User: The target is methylmalonyl-CoA epimerase from Eubacteriales: MSGHGKVTMEEGENMPIKKVNHIAIAVKDIDKGISFYRDILRLPYYGTQIVEAAGCKAAFFGCGDLEIELVQGIEDFAAVNRFIEERGEGLYHIAYEVDDLEQDMRYFRSIGVGLRNPVPRPGANHTLVNYIDAEAGHGVISELVQKTEQ
The starting minibinder is: MEDLYRRIRAVVIAANALSDDFEFQFVLELAPASEVPPGVRKYLLELVLFLFKGGSNDHKSFNFDFINLTYDEIVAEVRAKVDELVAEATQ

Predicted starting complex, target first:
Amino acid sequence: MSGHGKVTMEEGENMPIKKVNHIAIAVKDIDKGISFYRDILRLPYYGTQIVEAAGCKAAFFGCGDLEIELVQGIEDFAAVNRFIEERGEGLYHIAYEVDDLEQDMRYFRSIGVGLRNPVPRPGANHTLVNYIDAEAGHGVISELVQKTEQ
Amino acid sequence: MEDLYRRIRAVVIAANALSDDFEFQFVLELAPASEVPPGVRKYLLELVLFLFKGGSNDHKSFNFDFINLTYDEIVAEVRAKVDELVAEATQ
Repeated sequence: MSGHGKVTMEEGENMPIKKVNHIAIAVKDIDKGISFYRDILRLPYYGTQIVEAAGCKAAFFGCGDLEIELVQGIEDFAAVNRFIEERGEGLYHIAYEVDDLEQDMRYFRSIGVGLRNPVPRPGANHTLVNYIDAEAGHGVISELVQKTEQ
Repeated sequence: MEDLYRRIRAVVIAANALSDDFEFQFVLELAPASEVPPGVRKYLLELVLFLFKGGSNDHKSFNFDFINLTYDEIVAEVRAKVDELVAEATQ
């Protein structure tokens, strides 16, 4: 089988990132954050979720084709707590929407890019997620988000 | 909302302690009910319960829309579903 027989693998690699799904902001007090984004910036508020596996509370706001997410840790193990301890409140991660998270995880691993979790985990808004930690992303965590059936 | 989260988490932790063959996780959501008329409940309380086969992405999910239930009733409903799923997973 010649090297040209691998065109299918390259064609099976869709553009792995479709768009920015949301921009996350680490906050110490999510209620104060909600007041700013909902009442001062007047972005539509889409609600608050608690993602048990991440130990965090997240508030979502619409902004054109993407959302703004505020993230507050509510458990000691929440990764956002370490972020805030080291860097303070601020831009936490950018989330990129993908069609096939497991395929993209295989791709990233094949080129030596580490992922936080060995398998996808539940995220907010009926999604599965994984992360590329900030070191590879020049100080910004890159979240990969696959929408599930709603 | 944090009180309800902690009570549901207690149910999930207890179930997860029974076996390494499965793992429950959940997302608790307070979503705007903007499509309903004013004067009706402004927010919808939802839960997505995930059941994973141990250490894998193989999972099922179960959606709950809680309407006119107390926190006690919600916790009881989640506990009942978790107990049902545990019984099925241990067959």
Where do they meet?

Expert: The structures and binding changes described here are all computational predictions, not observations. The binder's first strand pairs with a target strand: binder F26, L28 and L30 make backbone hydrogen bonds to target E52, I50 and T48. The binder's first helix forms salt bridges with target E52, K57 and E75, while its sheet and loops meet target E102, P120 to P122, and L128. Each trial is compared with the baseline, the best design so far.

User: What does L28Y do in the first strand?

Expert: L28Y greatly reduces predicted binding. Binder L28 pairs with target I50 through its backbone, but the variant has no reliable docked structure. The larger ring may disturb the strand's packing.

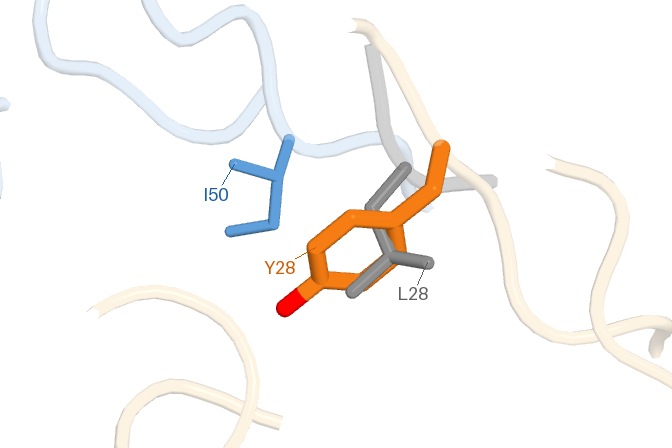
L28Y is shown beside target I50, with the old side chain gray, the new one orange and the target blue. Each close-up shows one of several predicted models, with close polar atoms joined by dashes; some don't hold up in repeat predictions, and the text doesn't count them.

User: How about E29D with N63L?

Expert: The pair is computed to be very unfavorable. Binder E29 rests against target Q49, and binder N63, in the third strand, grazes target H126. The variant cannot be placed with confidence, so neither substitution can be singled out.

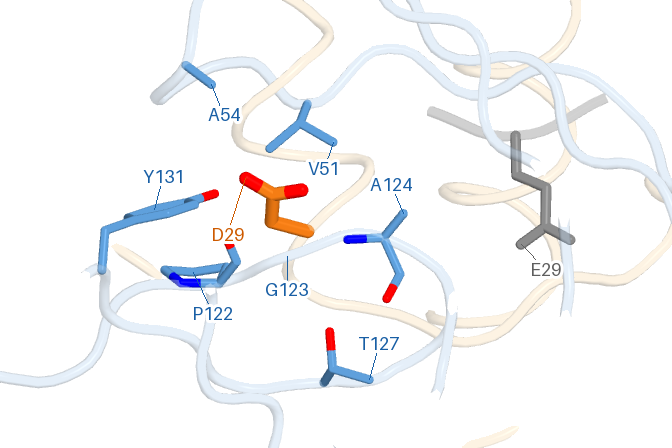
E29D is overlaid on the earlier pose, near target V51, P122 and G123.

User: And N63L alongside V27M?

Expert: With V27M and N63L, the modelled interaction gets weaker. Binder V27 touches target V51, and methionine extends to P122, G123 and A124 as well. Binder L63 makes no lasting contact, and binder R9 loses its salt bridge to target E52. Reaching more residues need not mean fitting better, though either substitution could be responsible.

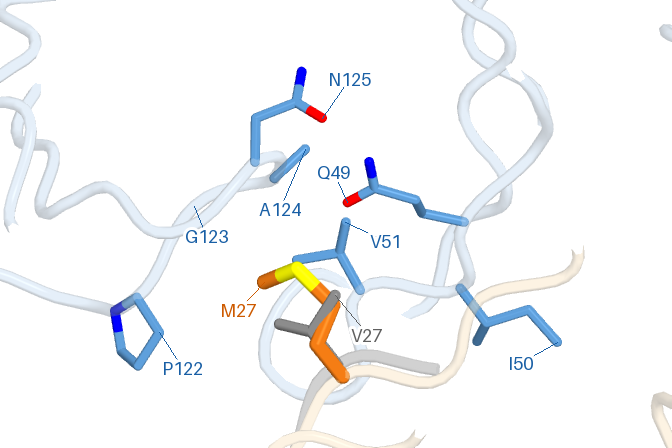
V27M is shown with target V51 and P122 to A124.

User: What happens with L28V?

Expert: Predicted affinity increases greatly, and L28V enters the baseline. The backbone bond to target I50 persists. Binder Q25, E46 and V48 gain contacts with target R121, H126 and P122, respectively, while the losses include binder L30's bond to target T48. Valine favors strands and may shift how the sheet sits, but its own contacts do not explain the gain.

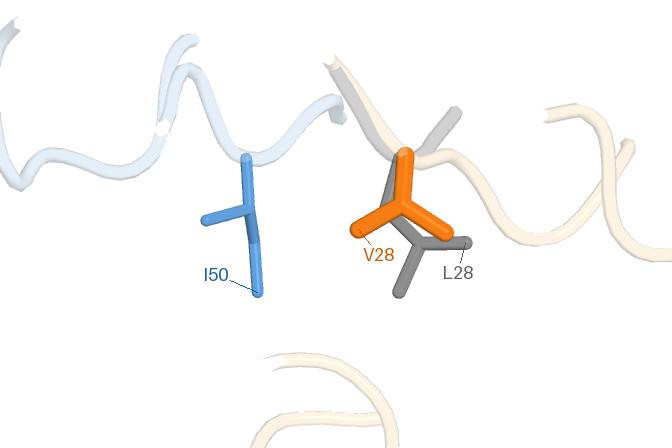
L28V is shown next to target I50.

User: What about R9L in the first helix?

Expert: R9L is expected to hurt badly. Both side chains touch target E52, but leucine cannot keep arginine's salt bridge to target E75. Binder Y5 also stops packing against E75. This acidic patch probably needs a positive partner.

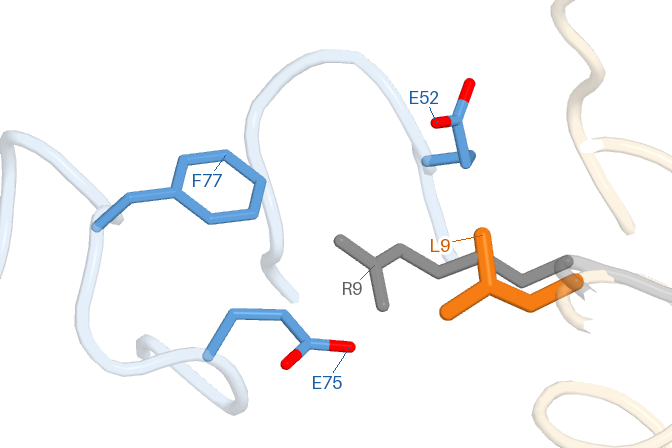
R9L is shown with target E52, E75 and F77.

User: How does A31P fare, in the loop after the first strand?

Expert: Predicted affinity decreases with A31P. Neither residue holds a target contact. Binder L30 regains its bond to target T48, but binder V48 and F50 lose target P122 and P120, respectively. Proline's rigidity may tilt the sheet.

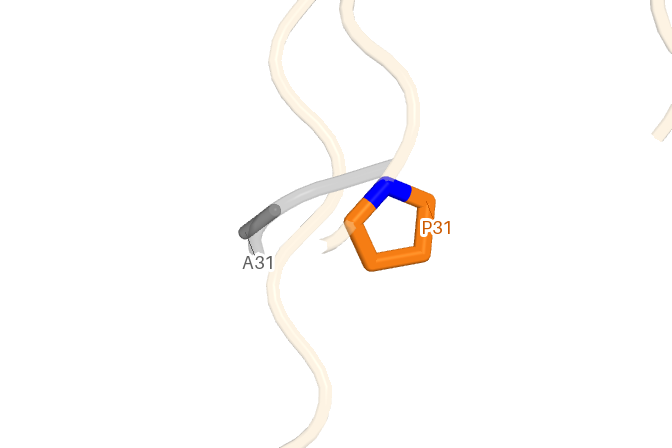
A31P is shown with no target residue close enough to draw.

User: And F62Y in the third strand?

Expert: F62Y is computed to be unfavorable. Neither ring steadily touches the target, yet binder E46, V48 and F50 each lose a contact, while binder F52 and N57 gain some. The added hydroxyl may act indirectly, through the binder's own packing.

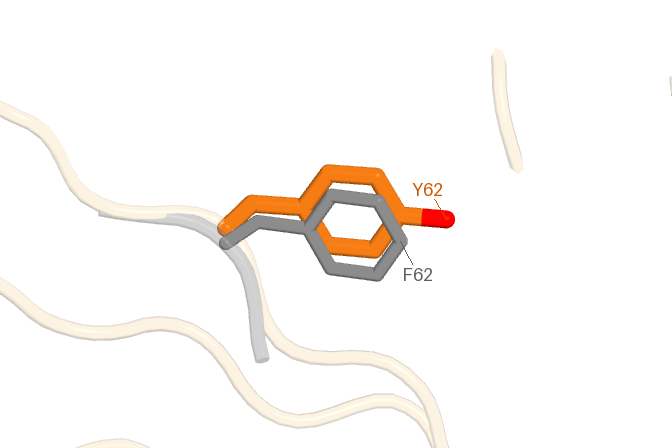
F62Y is shown without any nearby target residue.

User: What do V28L and L51D do together?

Expert: Predicted binding is improved, and both substitutions are carried forward. Binder L28 keeps the backbone bond to target I50, and binder R9 regains its salt bridge to target E52. Position 51, in the binder's second strand, has no persistent contact before or after. With L28 restored, this design differs from the start only by L51D, so aspartate accounts for the advantage over the start, although the contacts do not show why.

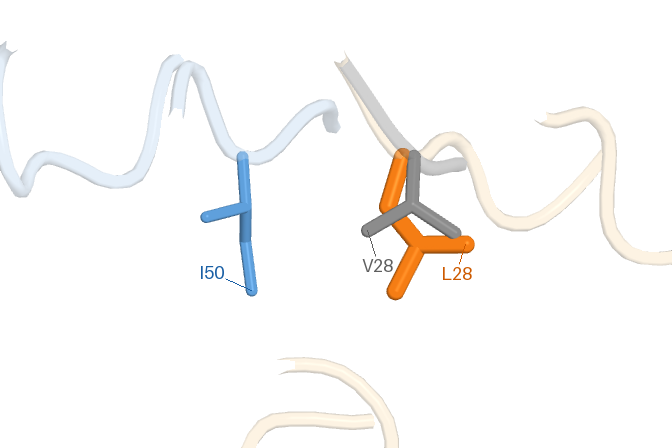
V28L is shown beside target I50.

User: What about Q25N in the first strand?

Expert: Q25N makes the modelled interaction stronger and joins the baseline. Glutamine lies against target R121 and P122. Asparagine keeps the P122 contact and hydrogen-bonds to both target E52 and R121. Binder F26 adds a backbone bond to E52, and binder E46 bonds to target H126, though the R9 salt bridge to E52 goes. The shorter amide seems well placed to link the two sides of the site.

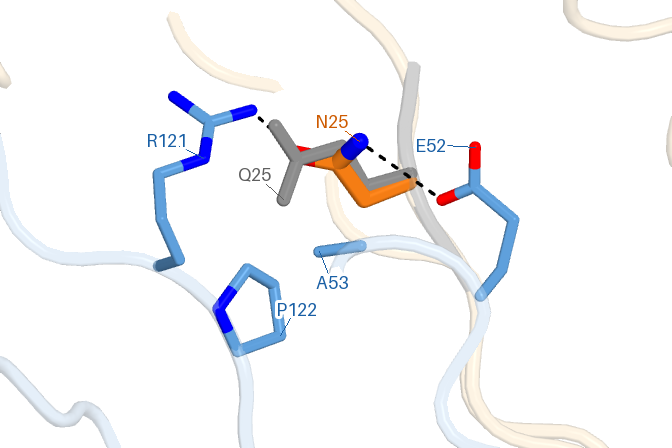
Q25N is shown with target E52, R121 and P122.

User: How does V27Y compare?

Expert: Predicted affinity decreases sharply with V27Y. Binder V27 sits against target Q49 and V51. Tyrosine keeps both, reaches G123 and A124, and bonds to the P122 backbone. However, binder N25 and F26 each lose a hydrogen bond to target E52, suggesting that the ring displaces the strand.

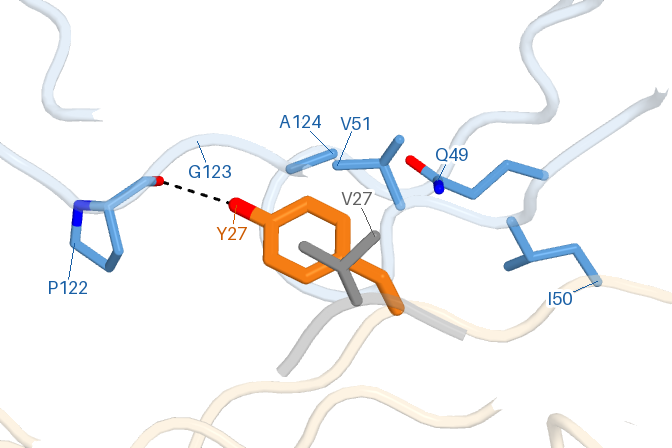
V27Y is shown among target Q49, V51 and P122 to A124.

User: And the loop substitution N57H?

Expert: N57H leaves predicted binding essentially unchanged, so the baseline keeps N57. Both residues hydrogen-bond to target E102 and touch target V119. Histidine's extra packing against E102 brings no evident benefit.

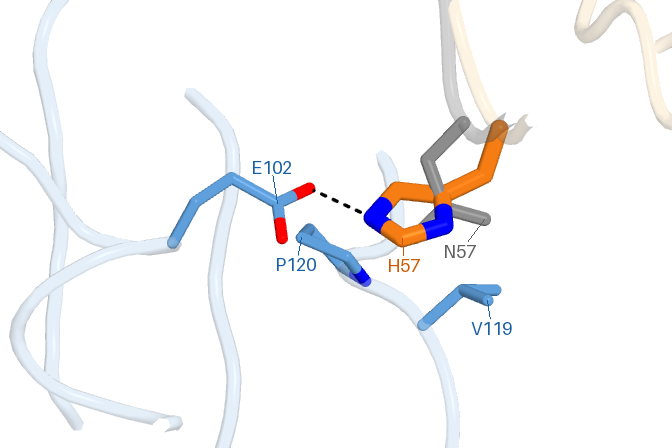
N57H is shown with target E102, V119 and P120.

User: What does V27W do?

Expert: The modelled interaction gets much weaker with V27W. Tryptophan keeps target Q49 but leaves V51 for A124, N125 and H126. Binder F26 loses a bond to target E52, and binder V48 loses target P122. As with tyrosine, the side chain is probably too bulky.

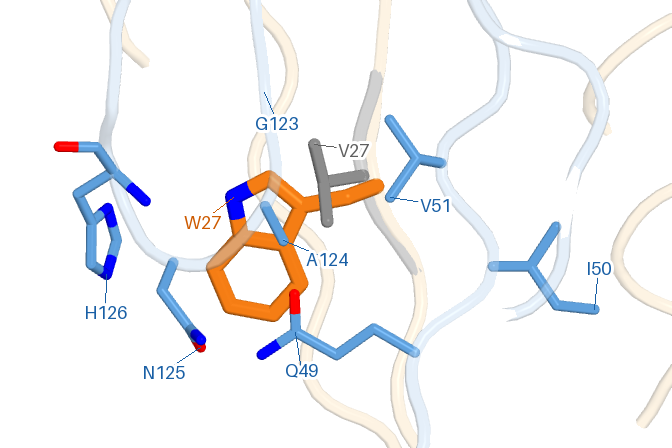
V27W is shown with target Q49, V51 and A124 to H126.

User: What about E46R, in the second strand, with N57H?

Expert: Together they are computed to be about neutral, and neither is kept. Binder E46 hydrogen-bonds to target H126. Arginine still touches H126 but bonds to the backbone of target G123 and T127, while binder H57 retains the bond to target E102. Position 46 appears to accept either charge, at least in this pairing.

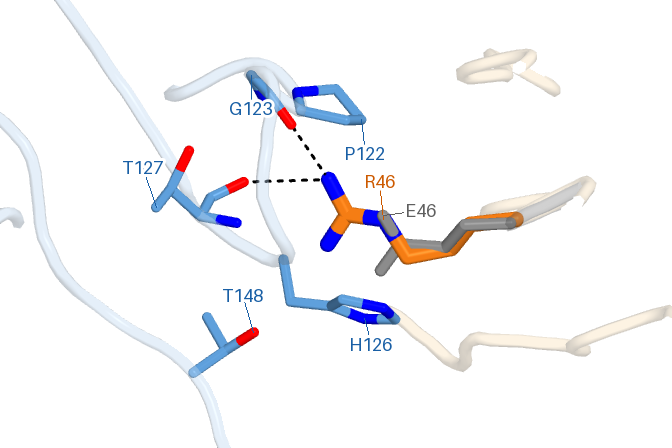
E46R is shown near target G123, H126 and T127.

User: How does F24Y fare in the first strand?

Expert: F24Y is expected to hurt considerably. Either ring only brushes target E52, but binder N25 loses its hydrogen bonds to target E52 and R121, and binder F26 loses one to E52. The hydroxyl may upset the packing that positions these neighbors.

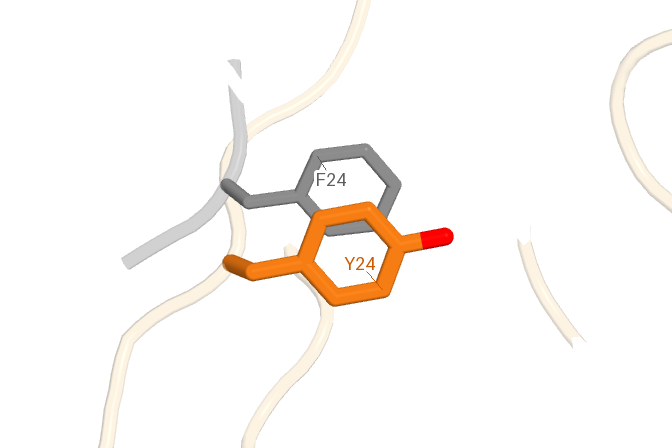
F24Y is shown with no target residue in drawing range.

User: And N25E with L28V?

Expert: This combination greatly reduces predicted binding. Binder E25 forms a salt bridge with target R121 but lacks asparagine's bond to target E52, and binder F26 also loses a bond there. Binder V28 stays paired with target I50. Repulsion between E25 and E52 is plausible, but glutamate is not tested alone, and valine's earlier benefit need not carry over to this baseline.

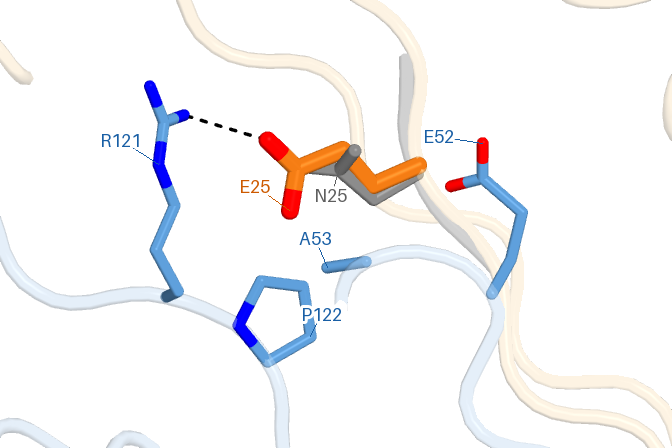
N25E is shown with target E52, R121 and P122.

User: Which design is best overall, and what does this target want?

Expert: The best carries Q25N and L51D, with predicted binding much improved over the start: MEDLYRRIRAVVIAANALSDDFEFNFVLELAPASEVPPGVRKYLLELVLFDFKGGSNDHKSFNFDFINLTYDEIVAEVRAKVDELVAEATQ

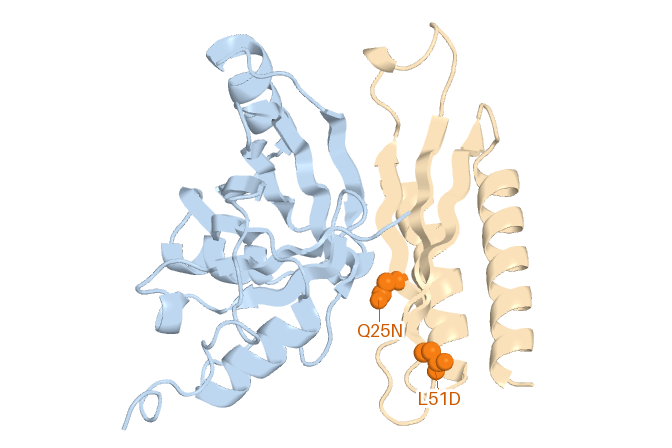
The final complex shows the target in pale blue and the binder in pale orange, with N25 and D51 as orange spheres.

The predictions favor a binder strand paired through F26 and L28 with target E52 and I50. Along it, they favor a short amide at binder position 25, linking target E52 and R121, and a compact valine at 27. Binder R6 and R9 complement target E75, binder E2 and E23 pair with target K57 and R121, and binder Y5, V48 and F50 supply packing around target I50 and P122.

Aspartate is favored at binder position 51 despite making no steady contact, and positions 46 and 57 tolerate the polar alternatives tried. The predictions argue against large rings at binder positions 27 and 28, losing the charge at 9, proline at 31, and tyrosine in place of F24 or F62.